# Designing a minibinder against a nucleotidyltransferase domain

The target was a polymerase beta nucleotidyltransferase domain-containing protein from the bacterial candidate phyla.

Target sequence: MSKADVKKIVKKYAKNLHKSDFPFSAIYLFGSHVTGKARKWSDIDVAVISNKLKGNKEKNILRLWQLRRDIDTRIEPLGFTVREFQNDEDPMVYEIRKTGIRIM

Starting binder sequence: GLERLSPELREAVLSAARAYVPAEGEEILTMEEFIQVVLYEQRVHRVYARARGLTDEEAEEEFIRILAEYEARLKAQ

Structure prediction before any mutation:
């Protein structure tokens, strides 16, 4: 699967979040599909930046997983609030900001 | 899911799920929902463990210990 194909899948996911009243500030593609190490069956790692995660975090994480179902079940969403994503000392945030691709 | 986990990690996840009791004021999750949250946390743990220089096997062993500690705290309440 090409990087362009993966970007299309992630854009579809973002549109589904929007349609389903899940607000977000940004969506990043990161991980193996960005670094070029992805295999055909690799997870599609997606960071969702949303302040909806300030409240009811567990249910909202589950909602992110539910909303991938009709798009592509290889999507693996990770959720961050805006403040969490501003923390450059977090190694995962640093990796996503440095190597990830902003899709939305 | 659960089927992709090693037998040891799968048992640790299921054991924690059977002991799951929501804290006061927290949303009540079904067992299936709790398992999905734990799988999410396991994936997060693996990413951070790699940044620390751990192998995936070492990260798994560490997460199993974390789940065991969590379960012990639940049973002590």
């Amino acid at each position: 699967m090409s990087k362009a194909d993966v970007k299309k899948i992630v854009k579809k996911y973002a549109k589904n979040l929007h349609k389903s009243d899940f607000p977000f500030s940004a969506i990043y593609l990161f991980g193996s599909h960005v670094t070029g190490k992805a295999r055909k069956w690799s997870d599609i790692d997606v960071a969702v930046i949303s302040n909806k995660l300030k409240g009811n975090k567990e249910k909202n994480i589950l909602r992110l997983w539910q909303l991938r179902r009709d798009i592509d079940t290889r999507i693996e969403p990770l959720g961050f609030t805006v403040r969490e994503f501003q923390n450059d000392e977090d190694p995962m945030v640093y990796e996503i900001r440095k190597t990830g691709i902003r899709i939305m | 899911g659960l089927e992709r986990l090693s037998p040891e990690l799968r048992e640790a996840v299921l054991s924690a799920a059977r002991a799951y009791v929501p804290a006061e004021g927290e949303e009540i999750l079904t067992m299936e929902e709790f398992i999905q949250v734990v799988l999410y946390e396991q994936r997060v743990h693996r990413v951070y463990a790699r940044a620390r220089g751990l192998t995936d096997e070492e990260a798994e062993e560490e997460f199993i210990r974390i789940l065991a500690e969590y379960e012990a705290r639940l049973k002590a309440q």

All structures and changes in binding described here were predicted by computation, and none was measured.

## The binder's second helix

The first mutant carried R43M, in the binder's second helix. The starting design could not be placed reliably on the target, so Arg43 had no known partners. As a variant of this parent sequence, R43M was predicted to bind about equally well. It too lacked a clear placement, and the swap was not kept.

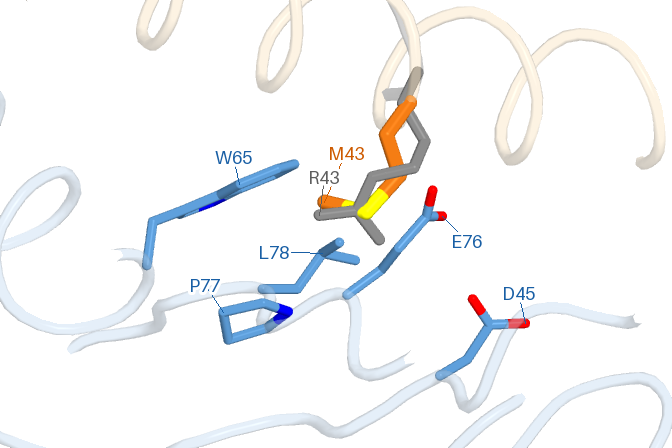
R43M, with the old side chain in gray, the new one in orange, and target Asp45, Trp65, Glu76, Pro77 and Leu78 in blue. The close-ups each come from a single predicted structure, whose polar contacts are dashed; the text counts only contacts that most of the models share.

A51L replaced Ala51, farther along the helix and likewise without assignable contacts. The predicted consequence for complex formation was a large gain. The binder now took up a defined position, with Leu51 against target Pro91, Met92 and Glu95. Leucine probably reached a largely nonpolar patch that alanine's methyl group was too short to cover. This mutant became the parent sequence.

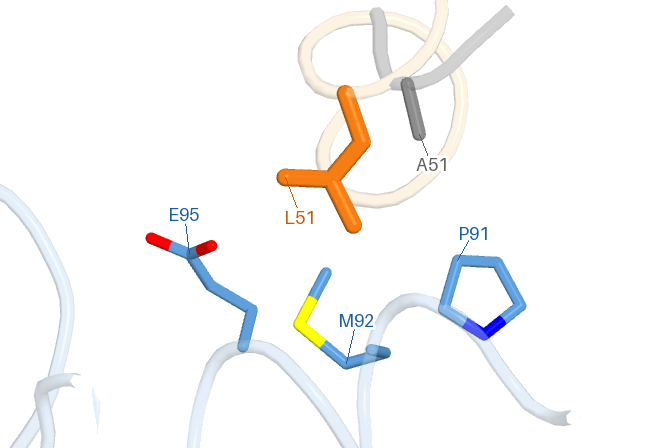
A51L with target Pro91, Met92 and Glu95.

V44L and R46L came together in the same helix. Val44 had rested on target Leu78, while Arg46 only grazed target Asp43. In the model, this variant engaged the target less strongly than the parent sequence did. Leu44 reached target Met92 as well as Leu78, but Leu46 found no lasting partner. Binder Gln36 met target Leu62, and binder Arg43 moved its salt bridge from target Glu76 to Asp43. The added contacts evidently did not pay for the rearrangement. Neither swap could be blamed alone, and both were dropped.

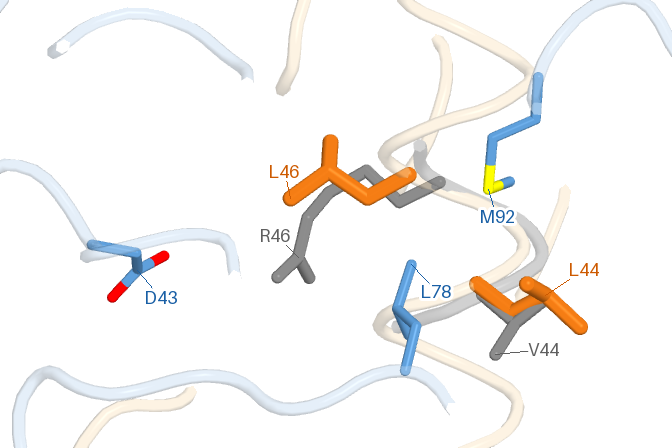
V44L and R46L with target Asp43, Leu78 and Met92.

## Facing the target helix around Ile61

Y40H changed a second-helix tyrosine that lay against target Ile61 and Leu78 and hydrogen-bonded to the backbone of Gly79. The mutant was predicted to be a stronger binder than the parent sequence. His40 stayed on Ile61 and both touched and hydrogen-bonded to target Trp65, which binder Arg43 now also reached. The smaller ring, with its own hydrogen-bonding nitrogens, may have fitted better beside the tryptophan. Y40H joined A51L in the parent sequence.

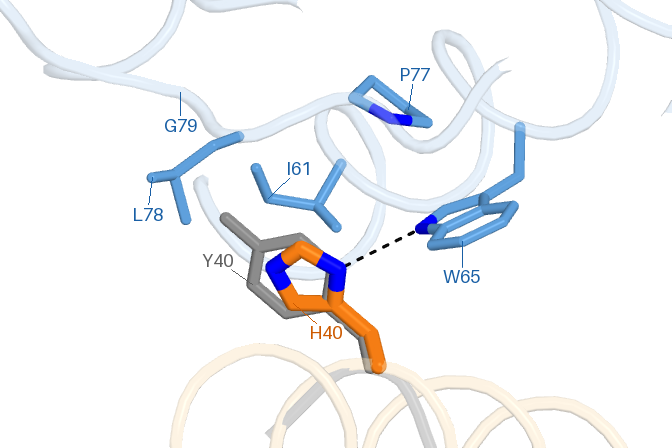
Y40H with target Ile61, Trp65, Pro77, Leu78 and Gly79.

V37H placed another histidine one helical turn earlier, where Val37 had touched target Glu58 and Leu62. The computed effect on binding was a large loss, and the binder no longer had a reliable placement. A polar imidazole may have been a poor cover for Leu62 and the hydrocarbon part of Glu58, though there were no new contacts to confirm this. Val37 stayed.

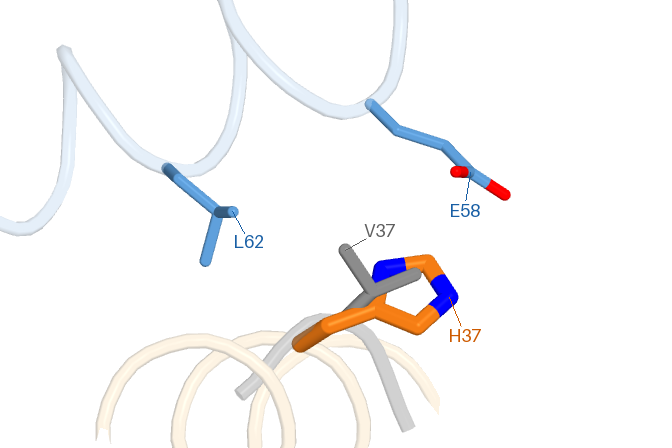
V37H with target Glu58 and Leu62.

## The two ends of the contact surface

Q36F and Y48I were combined in the second helix. Gln36 had only brushed target Leu62, whereas Tyr48 hydrogen-bonded to target Asp90 and lay across Asp90, Pro91 and Met92. This variant was predicted to engage the target far less strongly than the parent sequence did. No dependable complex emerged. Isoleucine lacks tyrosine's ring and hydroxyl, a plausible cause, but the bulky Phe36 could also have contributed. Neither swap was kept.

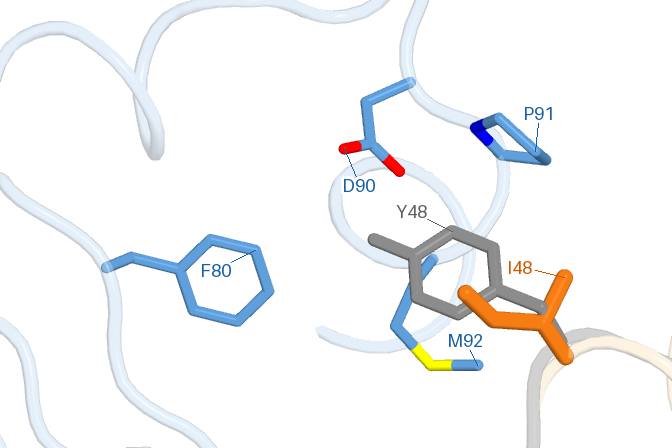
Y48I, laid onto the earlier design's pose, with target Phe80, Asp90, Pro91 and Met92.

The next mutant paired L29A with L51F. Leu29, in a binder loop, had leaned on target Glu58 and Lys59, and Leu51 on target Pro91, Met92 and Glu95. Relative to the parent sequence, it was a much weaker binder in the model, with no settled position. Alanine may have removed useful packing, or phenylalanine may have crowded a site that suited leucine. The effects could not be separated, and both leucines stayed.

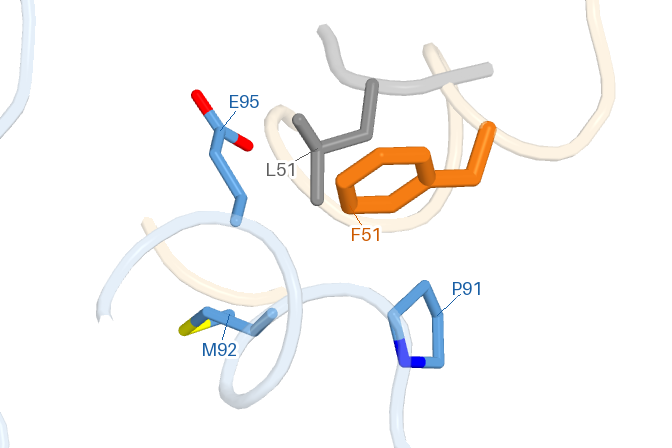
L51F with target Pro91, Met92 and Glu95.

## Charged side chains around the interface

R46M altered the second-helix arginine that, in the current parent sequence, formed a salt bridge with target Asp43. For complex formation, the predicted result was a large loss. Met46 made no persistent contact, and binder His40 and Arg43 both lost their packing against target Trp65. Binder Glu33 paired with target Lys59, and binder Gln36 and His40 met target Leu62 and Leu78 respectively, but this did not compensate. The positive charge probably helped orient the helix, and Arg46 was retained.

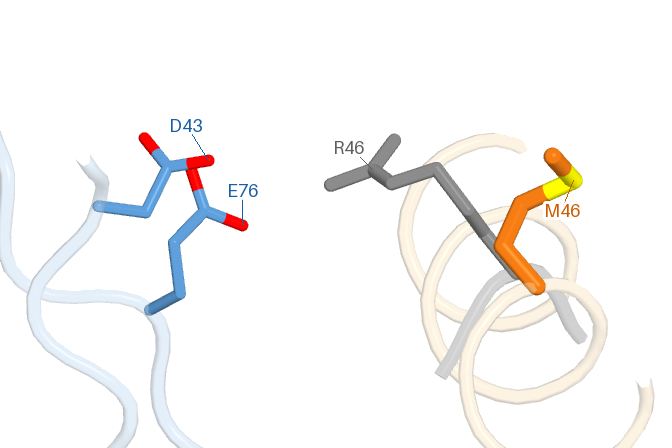
R46M with target Asp43 and Glu76.

E33D shortened a second-helix glutamate that had lain against target Leu62. The variant was computed to engage the target less strongly than the parent sequence did. The binder shifted, leaving Asp33 just within reach of target Arg68 and Arg69. Binder Leu29 moved from target Glu58 to Leu62 and Gln66, binder Phe34 met Leu62, and binder Glu27 left target Asn56. Since the charge was unchanged, glutamate's extra methylene probably mattered for packing. The swap was discarded.

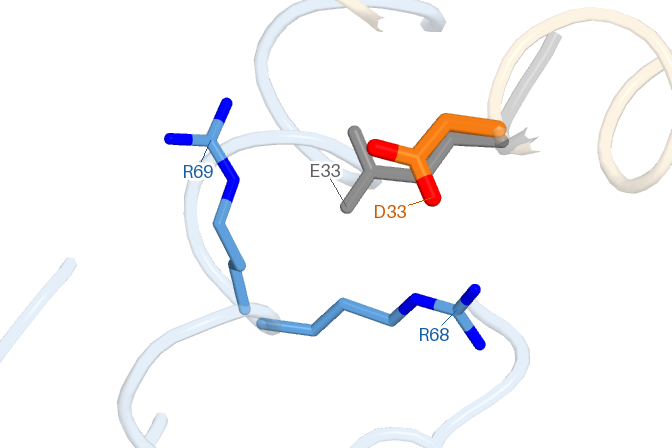
E33D, with the old binder laid onto the new pose, beside target Arg68 and Arg69.

E27H fell in a binder loop. Glu27 had touched target Asn56 and Lys59 and hydrogen-bonded to the Lys59 backbone, while sitting near the similarly charged Glu58. The modelled consequence for binding was a loss. His27 only skimmed Asn56, although binder Glu33 gained a salt bridge to Lys59. The backbone hydrogen bond and packing were apparently worth more than relief from repulsion, and Glu27 stayed.

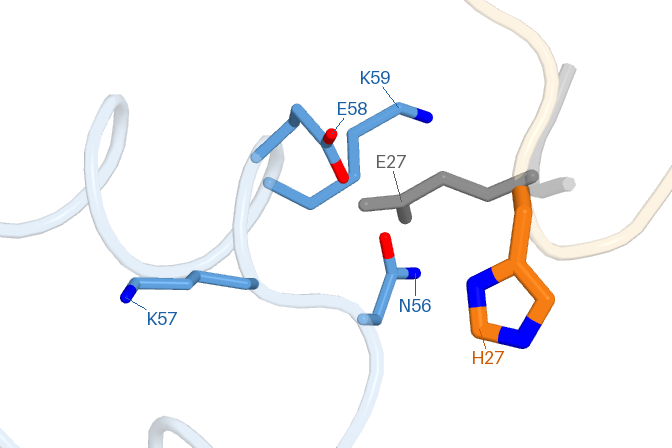
E27H with target Asn56, Lys57, Glu58 and Lys59.

## The target's Asp90 patch and the binder's first helix

Y48M changed only Tyr48, the residue that covered target Asp90, Pro91 and Met92 and hydrogen-bonded to Asp90. As a variant of the parent sequence, it was predicted to be a far weaker binder. Met48 held on to Met92 alone, and the binder slid: its Glu27 left target Asn56 and Lys59, while its Leu29 met target Leu62, Trp65 and Gln66. As the Y48I mutant had hinted, a nonpolar side chain seemed insufficient here without the ring and hydroxyl. Tyr48 was retained.

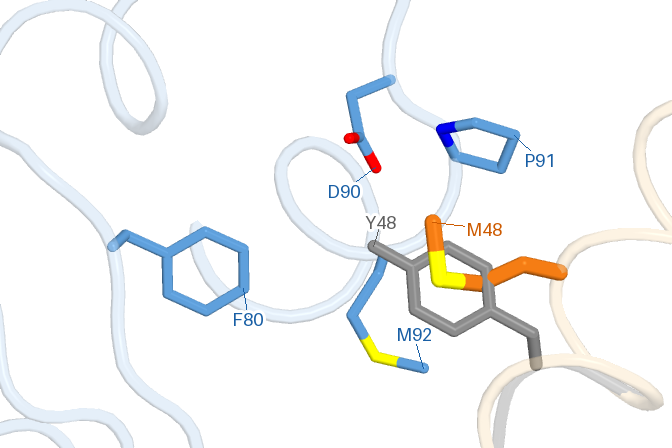
Y48M with target Phe80, Asp90, Pro91 and Met92.

L9Q put a polar residue in the binder's first helix, where Leu9 had no regular contact with the target. The variant was expected to engage the target about as strongly as the parent sequence did. Gln9 also stayed clear of the interface, which probably explained the indifference. The parent sequence was left as it was.

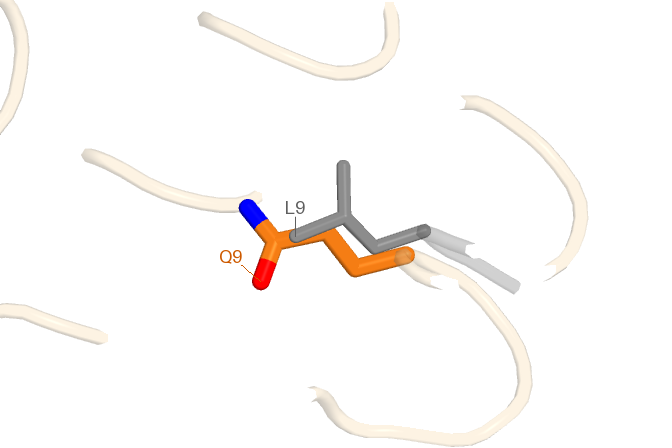
L9Q, with no target residue close enough to be drawn.

## Beside target Glu58 and Leu62

V37Y introduced a large aromatic side chain where Val37 touched target Glu58 and Leu62. The predicted effect on complex formation was a gain. Tyr37 kept Glu58 and exchanged Leu62 for target Ile61. Bulk alone was therefore unlikely to have been histidine's problem at this position, and tyrosine's broader, less polar ring probably lay better along the target helix. V37Y entered the parent sequence alongside Y40H and A51L.

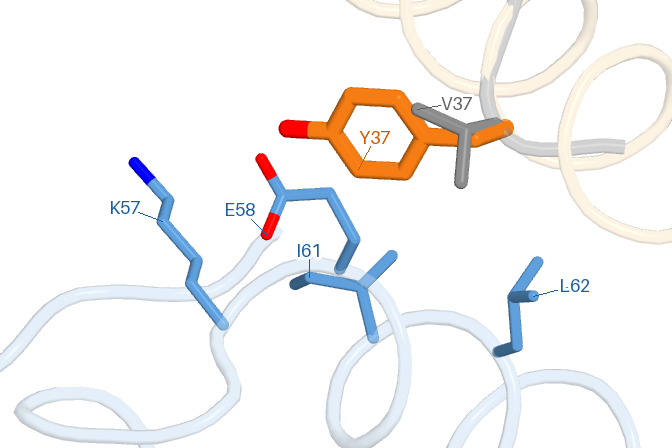
V37Y with target Lys57, Glu58, Ile61 and Leu62.

Q36E was then combined with the reversal Y37V. Gln36 had lightly touched target Leu62, and Tyr37 had rested on target Glu58 and Ile61. In the model, this variant engaged the target far less strongly than the parent sequence did, and it could not be positioned with confidence. The previous parent sequence, also with Val37, had held a defined position and differed only by Q36E, which implicated the new glutamate. Repulsion from target Glu58 or the binder's own nearby acids was a possible cause. Both swaps were dropped.

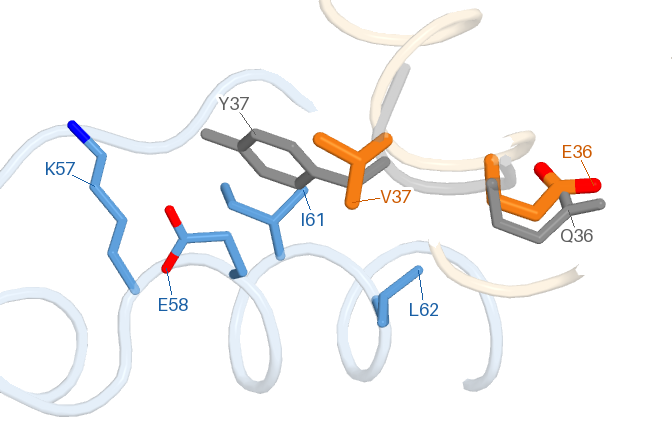
Y37V and Q36E with target Lys57, Glu58, Ile61 and Leu62.

Y37M replaced the same ring on target Glu58 and Ile61 with a flexible chain. The mutant was predicted to be a weaker binder than the parent sequence. Met37 touched target Glu58, Ile61 and Leu62, but binder Val44 lost its contact with target Leu78. A rigid ring may have seated the whole helix better, even though methionine reached more neighbors. Tyr37 stayed.

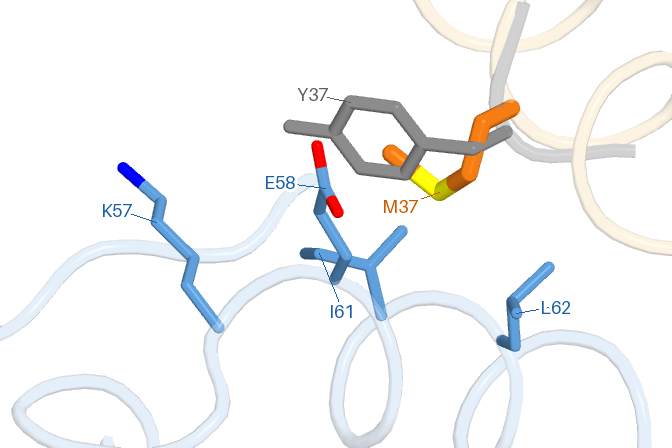
Y37M with target Lys57, Glu58, Ile61 and Leu62.

## The target strand around Leu78

R43F and V47N came together in the second helix. Arg43 had lain against target Glu76 and formed a salt bridge with it, while Val47 touched target Met92. The computed consequence for binding was a gain. Phe43 spread across target Trp65, Glu76, Pro77 and Leu78, and Asn47 remained on Met92. Binder Glu27 lost its packing on target Lys59, and Glu76 was now paired with binder Arg46.

Burial of the phenyl ring was a plausible reason, but neither swap was tested alone. The earlier R43M offered little comparison, because it was made before the binder had a defined position. Both swaps were carried forward.

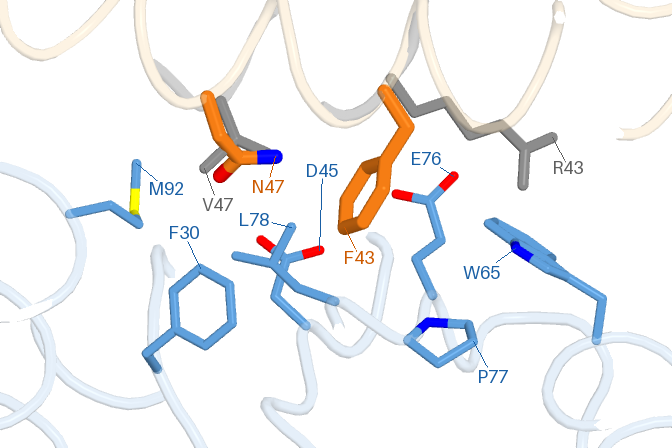
R43F and V47N with target Phe30, Asp45, Trp65, Glu76, Pro77, Leu78 and Met92.

## The whole interface

The best design combined V37Y, Y40H, R43F, V47N and A51L. It was predicted to bind far better than the starting design, through a confidently modelled interface.

Final binder sequence: GLERLSPELREAVLSAARAYVPAEGEEILTMEEFIQYVLHEQFVHRNYARLRGLTDEEAEEEFIRILAEYEARLKAQ

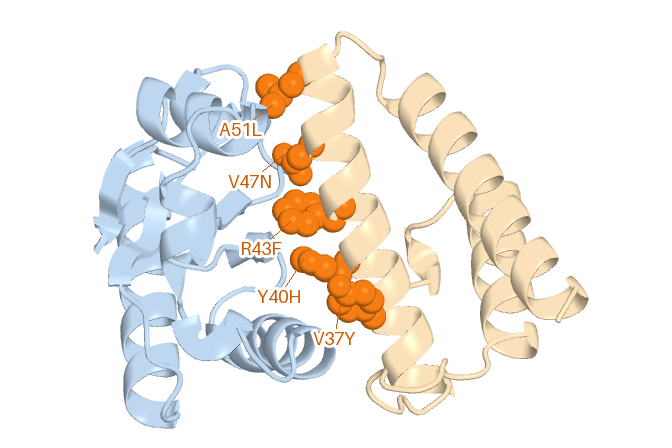
The final complex, with the target in pale blue, the binder in pale orange, and side chains that differ from the start as orange spheres.

The predictions favored a binder whose second helix laid nonpolar and aromatic side chains across the target. At one end, the target's Asp90, Pro91 and Met92 patch was best served by leucine at binder position 51 and a hydrogen-bonding tyrosine at 48. Along the target helix bearing Ile61 and Trp65, the preferences were a broad ring at 37 and a compact, hydrogen-bonding histidine at 40. Between these regions, binder Phe43 and Val44 covered the strand around target Leu78, although the evidence for Phe43 was shared with Asn47.

Around that core, the predictions favored arginine at binder position 46, within reach of target Asp43 or Glu76. They also favored a full-length glutamate at 33 against target Leu62, and glutamate at 27 to bond with the target's Lys59 backbone, with binder Leu29 packed nearby. They argued against histidine or methionine in place of Tyr37, an acid at 36, and trading Arg46 or Tyr48 for a plain nonpolar chain. Added packing was not worth having when it came at the cost of these anchors.